Designing a minibinder against curlin subunit CsgB

The starting design was a 66-residue minibinder that lay against the C-terminal strands of CsgB, a curlin subunit from Photobacterium. All structures here, and every gain, loss or lack of change in binding, were computed estimates rather than measurements.

Target sequence: MKYQAFKYSNAVALLGVVLSFSAFSSDLARNELSRVSELSDDFNNAAKVELINAYDSSAKINQTHLFGSGNKALVRQSGYNNNANIDQIGGGNLSYIEQNGNDNYAAIYQAGWNNEGAIIQNGNQNRAVLSQAGIGLSETINQDGDGNVAYVIDKPNVNYSGFNINQSGNEQILIVNGMNKQITVH

Starting binder sequence: MKLTADKGTLFVEVTAEQYDELKAEVMDNLDEDDGDLNIILRREADGTATVYITADPSALKAVKIQ

Folding the sequences together gives this model.
Amino acid sequence: MKYQAFKYSNAVALLGVVLSFSAFSSDLARNELSRVSELSDDFNNAAKVELINAYDSSAKINQTHLFGSGNKALVRQSGYNNNANIDQIGGGNLSYIEQNGNDNYAAIYQAGWNNEGAIIQNGNQNRAVLSQAGIGLSETINQDGDGNVAYVIDKPNVNYSGFNINQSGNEQILIVNGMNKQITVH
Amino acid sequence: MKLTADKGTLFVEVTAEQYDELKAEVMDNLDEDDGDLNIILRREADGTATVYITADPSALKAVKIQ
Repeated sequence: MKYQAFKYSNAVALLGVVLSFSAFSSDLARNELSRVSELSDDFNNAAKVELINAYDSSAKINQTHLFGSGNKALVRQSGYNNNANIDQIGGGNLSYIEQNGNDNYAAIYQAGWNNEGAIIQNGNQNRAVLSQAGIGLSETINQDGDGNVAYVIDKPNVNYSGFNINQSGNEQILIVNGMNKQITVH
Repeated sequence: MKLTADKGTLFVEVTAEQYDELKAEVMDNLDEDDGDLNIILRREADGTATVYITADPSALKAVKIQ
């Protein structure tokens, strides 16, 4: 079991101009997943945290390799008071979190094999949680603007995956796959 | 309001109060037994709230989320 936790504050890394060449892509998060898959050897967990003018921010990556290919995780943070959590149990899971701005929260939980999850937050006070339980699940969350909330939960009986979520400010979405029947609201 | 999707797909616009009640109901039942229902609750920037519920995963292939 490997555990990596990074707590940093007052970290000042003056980076040059950050150039985004895929700002017009319909799914920036999915593009980054292909790059995460190239981080390391197929059989070992790999985790990386990249700080780009990051202050008072937190990134925590916990990886438990059971069997199969290693789990891979990458977090990139820029701005103030951003919080990222990645927890992977199993093998072959890929996770990417990128936070640009202030007061953003992102978490990816993967339990199983060959699941892919990515969250990109560009703005302030965005919240995203992605929970994947299964094999070969794939979802992405792109949040532009402020105050967006996204929860995507794949329960163990999940029968569909592949959502690519794009939010542009003050929007909320809750997706639960594999829920029991007969939800009643009075 | 009582919502079910036992014959396929439900897609409706709801009030803000109904949205909050549905969200709470879904969150309160996350740890119940698993099933085959797919639930999407969405609230737009203008306050519009929608509910999409289906037990048919093929219906989700045509759904765009943003």

Residues numbered up to 66 below belong to the binder, and those above 150 to the target. The binder's third strand paired with the target through backbone hydrogen bonds, joining Leu37 to Gly178 and Met179, Ile39 to Val176, Leu41 to Leu174 and Arg43 to Gln172. Its first helix and the following loop covered the hydrophobic target residues Ile153, Leu174, Val176, Ile183 and Val185, while Asp34 formed a salt bridge with Lys155. At the binder's two ends, Met1 bonded to the backbone of Val185, and Ile65 rested against Phe163, Ile165 and Ile173.

1. The first variant changed tyrosine 19 to phenylalanine, glutamate 44 to arginine and isoleucine 65 to aspartate. Predicted binding was essentially unchanged, and the starting design remained the current lead. Arg44 removed a like-charge pairing with target Glu171, but Asp65 gave up the tail's hydrophobic contacts and its backbone bond to Asn166. Phe19 could no longer hydrogen-bond to Gln172, although binder Lys23 took over that role. Gains and losses may have cancelled.

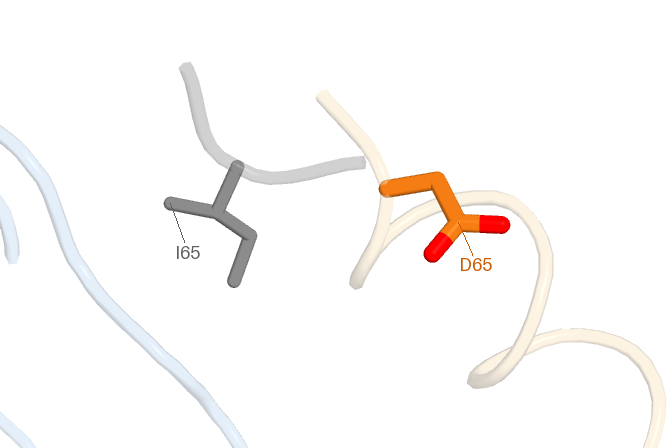
Isoleucine 65 to aspartate, with the old binder laid onto the new pose, the old side chain gray and the new one orange; target residues, blue in close-ups, are too distant to appear here. Each close-up shows one of several predicted models, with close polar atoms joined by dashes; some don't hold up in repeat predictions, and the text doesn't count them.

2. Mutating aspartate 33 to leucine reduced predicted binding. In the loop before the third strand, the aspartate had only grazed target Lys155 and Asn180, and leucine merely brushed Asn180. Binder Leu60 also lost contact with Phe163. These small shifts explain little, though a hydrophobic side chain may be poorly suited to such polar surroundings.

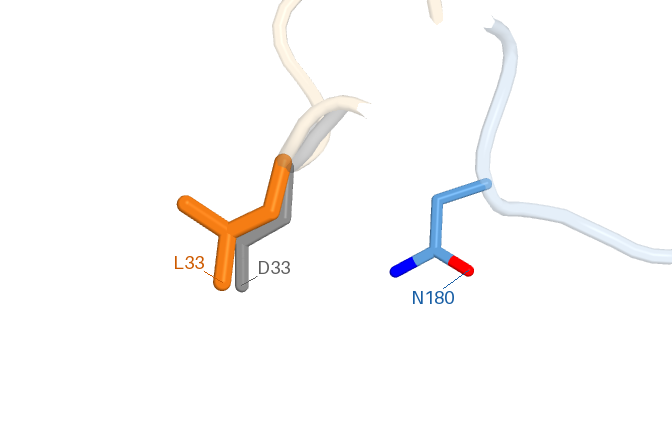
Aspartate 33 to leucine near target Asn180, with the old binder laid onto the new pose.

3. Glutamate 25 to aspartate, aspartate 34 to proline and isoleucine 39 to leucine together left predicted binding about the same, and none was kept. The shorter Asp25 in the first helix lost its packing against target Ile183 and Thr184, and Pro34 gave up the salt bridge to Lys155. Leu39 preserved the strand pairing and additionally reached Ile183, which may have offset those losses.

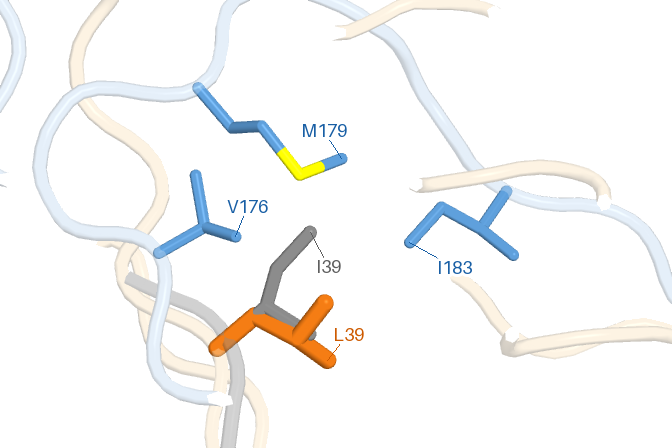
Isoleucine 39 to leucine among target Val176, Met179 and Ile183, with the old binder laid onto the new pose.

4. With phenylalanine 11 to glutamate, asparagine 38 to threonine and isoleucine 53 to leucine, predicted binding improved, and this variant became the current lead. In the third strand, Asn38 had hydrogen-bonded to target Asn159 and leaned on Asn177. Thr38 instead bonded to Asn177 and packed against Phe163. Threonine favors strands and offers both a hydroxyl and a methyl group, a plausible match for this mixed surface. Positions 11 and 53 made no lasting target contact, but their contribution could not be separated out.

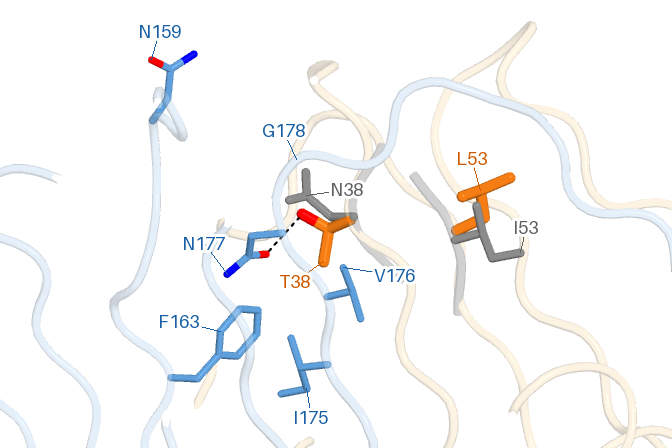
Asparagine 38 to threonine and isoleucine 53 to leucine, with target residues including Asn159, Phe163 and Asn177.

5. Changing methionine 27 to leucine made no appreciable difference to predicted binding, so methionine stayed. From the first helix it had reached both Ile153 and Leu174 of the target, whereas leucine touched only Leu174. The additional reach to Ile153 therefore seemed to matter little.

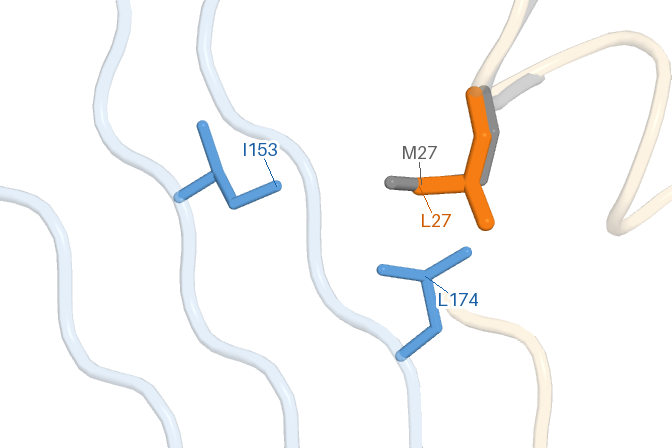
Methionine 27 to leucine beside target Ile153 and Leu174.

6. The next variant combined valine 26 to isoleucine, glutamate 32 to aspartate and isoleucine 40 to tryptophan. Predicted binding was reduced. Asp32 lost both a backbone hydrogen bond to target Lys155 and a salt bridge to Lys181. Trp40 stayed against Ile173 and Ile175 but, despite its size, no longer touched Phe163. Either loss could have outweighed the new contact between Ile26 and Met179.

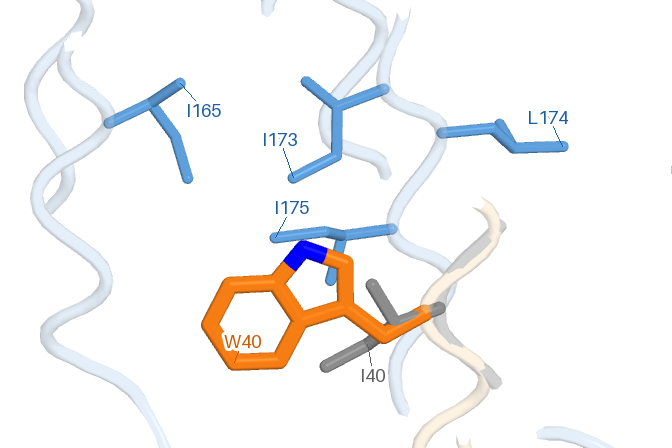
Isoleucine 40 to tryptophan with target Ile165, Ile173, Leu174 and Ile175, the old binder laid onto the new pose.

7. Threonine 4 to asparagine, aspartate 33 to asparagine and leucine 37 to alanine improved predicted binding, and all three entered the current lead. Asn33 made a backbone hydrogen bond with target Asn180, while position 4 remained against Gln182. Ala37 kept its backbone bonds but packed against Lys181 instead of Met179. Nearby, binder Ala5 paired with the backbone of Lys181, Asp6 bonded to Gln182, and Leu53 reached Lys181. The smaller side chain at 37 may have let this target segment settle against the binder's N-terminal residues.

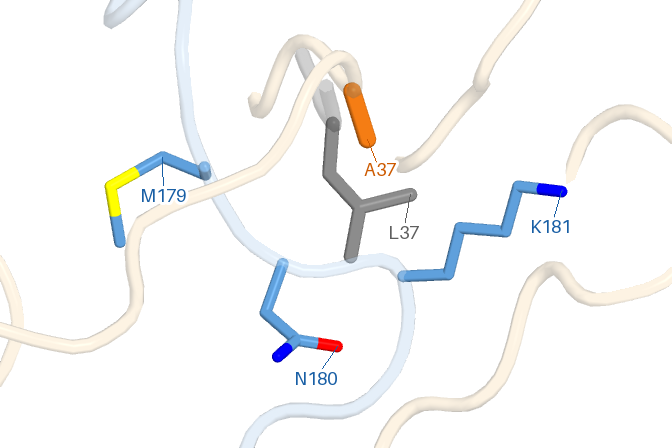
Leucine 37 to alanine beside target Met179, Asn180 and Lys181.

8. Asparagine 4 to threonine, asparagine 33 to aspartate and threonine 38 to asparagine, all returns to starting residues, greatly reduced predicted binding. Asn38 lost the contact with target Phe163 and the hydrogen bond to Asn177. Thr4 only skimmed Gln182, and binder Asp6 lost its bond to that residue, although Asp33 still engaged Asn180. Ala37 was apparently not sufficient without the residues replaced here.

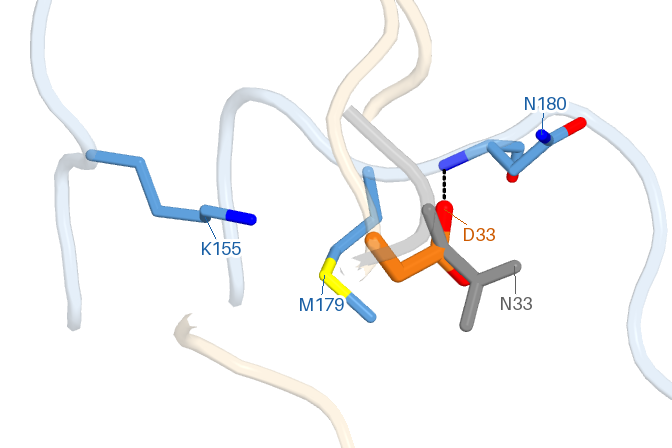
Asparagine 33 to aspartate with target Lys155, Met179 and Asn180.

9. In the first strand, methionine 1 to isoleucine, leucine 3 to glutamine and asparagine 4 to histidine reduced predicted binding. The mutated positions kept their contacts with target Val185, Ile183 and Gln182. The losses lay elsewhere, as binder Lys2 left Thr184, Asp6 stopped bonding to Gln182, and Ala55 left Lys181. The mutations may have altered how the strand sat, even with its backbone pairing intact.

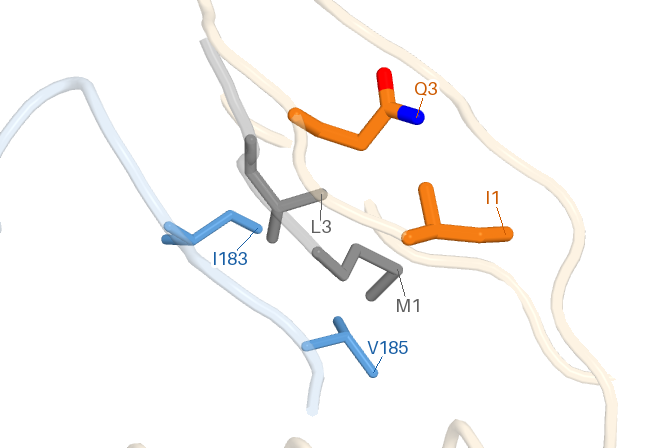
Leucine 3 to glutamine and methionine 1 to isoleucine alongside target Ile183 and Val185.

10. A single mutation, alanine 55 to glutamine, improved predicted binding and was carried into the current lead. This loop position touched target Lys181 both before and after. With glutamine present, binder Ala5 and Asp6 also packed against that lysine, and Asp6 formed a salt bridge with it. The benefit may thus have been indirect, with the longer polar side chain helping to hold Lys181 beside its partners.

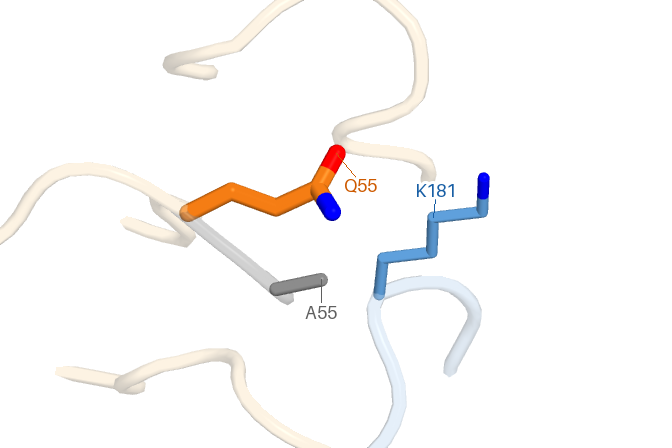
Alanine 55 to glutamine next to target Lys181.

11. After leucine 30 to valine, isoleucine 39 to leucine and lysine 64 to valine, predicted binding was effectively unchanged, and the current lead stood. Val30 kept target Ile153 but no longer reached Val176. Leu39 retained its backbone bond while shifting its side chain from Val176 and Ile183 to Met179, and Val64 scarcely met Ile173. The hydrophobic patch seemed to tolerate some rearrangement among aliphatic side chains.

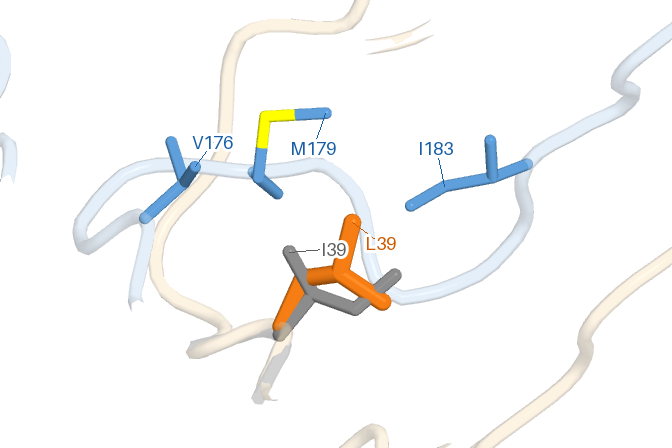
Isoleucine 39 to leucine with target Val176, Met179 and Ile183.

12. Lysine 2 to threonine, aspartate 34 to proline and valine 63 to phenylalanine gave reduced predicted binding. Thr2 gained a hydrogen bond to target Thr184, and Phe63 found no stable partner. Pro34 lost the salt bridge to Lys155, while binder Ala5 stopped packing against Lys181 and Asp6 lost its bond to Gln182. Since Pro34 had been tolerated in variant 3, any cost it carried probably depended on its surroundings.

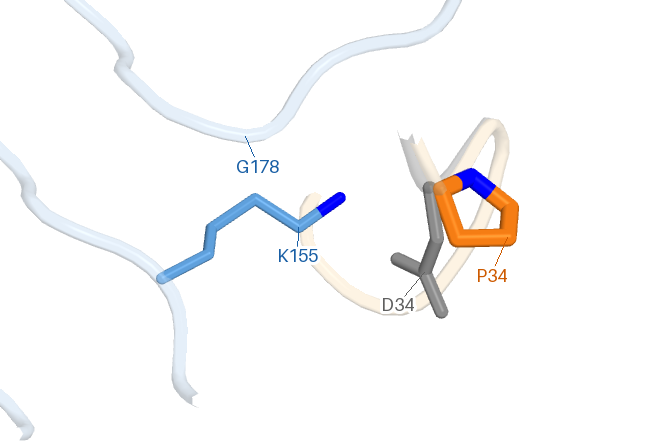
Aspartate 34 to proline near target Lys155 and Gly178.

13. This variant changed aspartate 6 to threonine, alanine 37 to glycine and isoleucine 39 to proline. Predicted binding was sharply reduced. The binder could not be placed reliably, so its new contacts were unknown. Proline lacks the amide hydrogen used in strand pairing and probably disrupted the pairing with target Val176. Glycine may have loosened the same strand, and threonine could not replace the charge that Asp6 had offered Lys181.

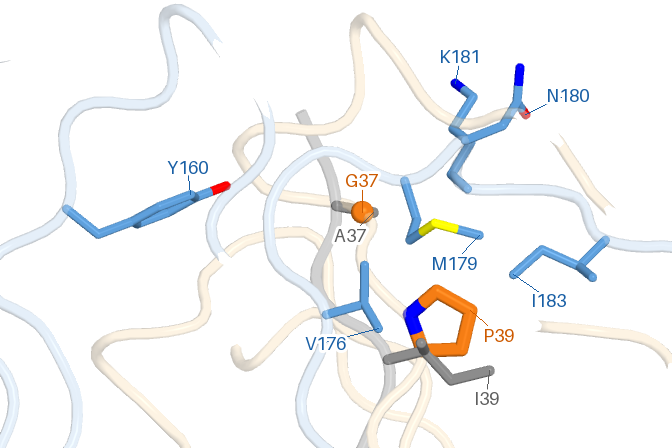
Alanine 37 to glycine and isoleucine 39 to proline, laid onto the earlier design's pose, with target residues including Val176, Met179, Lys181 and Ile183.

14. Combining tyrosine 19 to phenylalanine, aspartate 34 to proline and isoleucine 65 to alanine reduced predicted binding. Pro34 exchanged the salt bridge with target Lys155 for a backbone hydrogen bond to Asn180, and the small Ala65 lost touch with Ile173. New contacts from Phe19 and Lys23 to Gln172 apparently did not make up the difference.

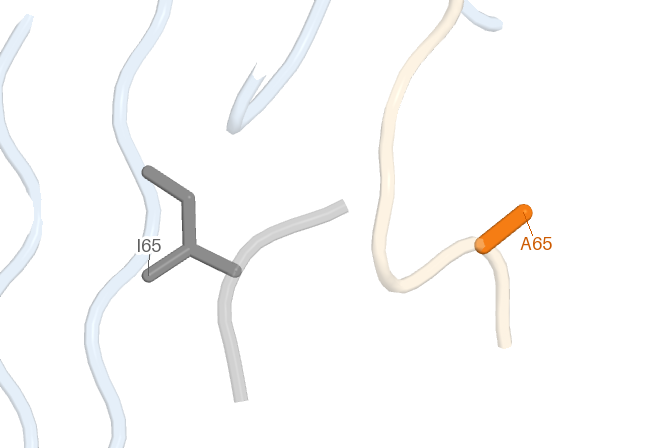
Isoleucine 65 to alanine, with the old binder laid onto the new pose and no target residue near enough to draw.

15. With aspartate 34 to alanine, alanine 37 to glycine and glutamine 66 to asparagine, predicted binding was greatly reduced. Ala34 could not form the salt bridge to target Lys155. Gly37 kept its backbone bonds, but neither it nor Ala5 packed against Lys181 any longer, and Asp6 lost its bond to Gln182. Asn66 gained a backbone bond to Asn166. Other variants had lost the Lys155 salt bridge at less cost, which suggested a role for the methyl group of Ala37.

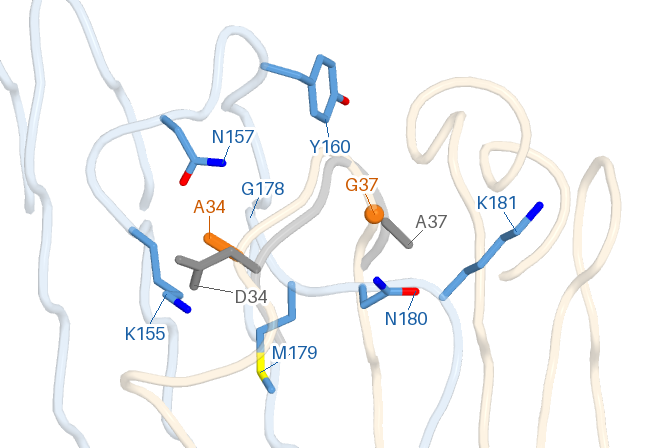
Alanine 37 to glycine and aspartate 34 to alanine, with target residues including Lys155, Gly178, Met179 and Lys181.

16. Alanine 37 to leucine, lysine 64 to serine and isoleucine 65 to leucine strongly reduced predicted binding. In the tail, Ser64 stayed clear of the target and Leu65 touched Phe163 in place of Ile173. Leu37 kept its backbone bonds but lost Lys181, as did the side-chain packing of Ala5 and Asp6 and the backbone bond from Ala5. This partly reversed the changes of variant 7, suggesting that leucine crowded the site, although position 37 was never mutated alone.

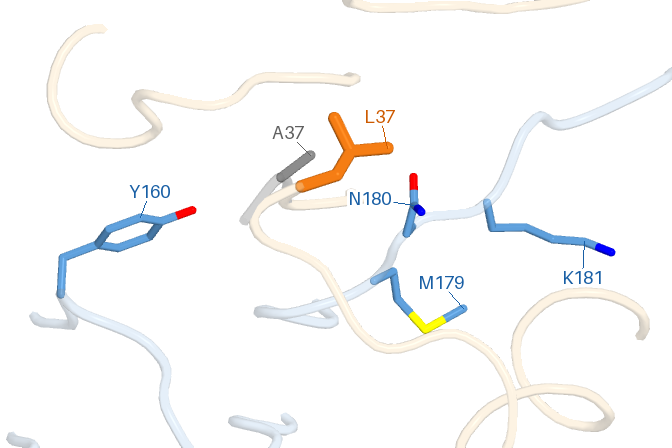
Alanine 37 to leucine with target Tyr160, Met179, Asn180 and Lys181.

The best design was variant 10, with a confidently modelled interface and predicted binding much improved over the start. It carried threonine 4 to asparagine, phenylalanine 11 to glutamate, aspartate 33 to asparagine, leucine 37 to alanine, asparagine 38 to threonine, isoleucine 53 to leucine and alanine 55 to glutamine.

Final binder sequence: MKLNADKGTLEVEVTAEQYDELKAEVMDNLDENDGDATIILRREADGTATVYLTQDPSALKAVKIQ

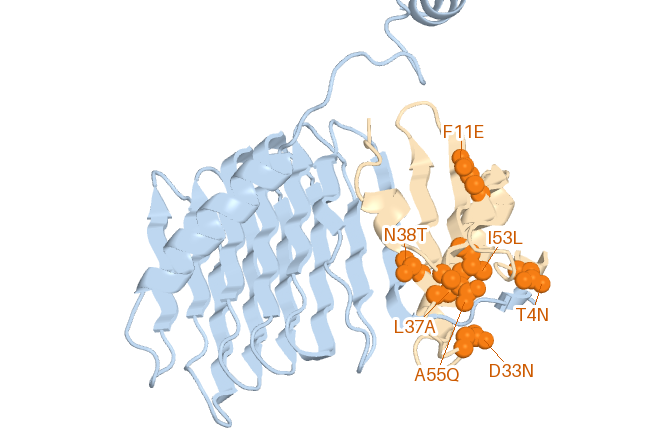
The final complex, with the target pale blue, the binder pale orange and side chains that differ from the start as orange spheres.

The predictions favored a binder that paired backbones along two stretches of CsgB, with positions 33 to 43 against target Gln172 to Asn180 and positions 1 to 5 against Lys181 to Val185. Target Lys181 was best accommodated by a small alanine at 37, an acidic residue at 6 and glutamine at 55, the only gain traced to a single mutation. Threonine at 38 suited Phe163 and Asn177, while asparagine at 33 and aspartate at 34 suited the polar region around Asn180 and Lys155. Medium-sized hydrophobic residues at 26, 27, 30, 39, 40 and 65 covered the nonpolar surface, with conservative swaps tolerated at 27, 30 and 39. The predictions disfavored leucine at 33 and, on the evidence of combined mutations, proline within the pairing strand, glycine or leucine at 37, and possibly tryptophan at 40.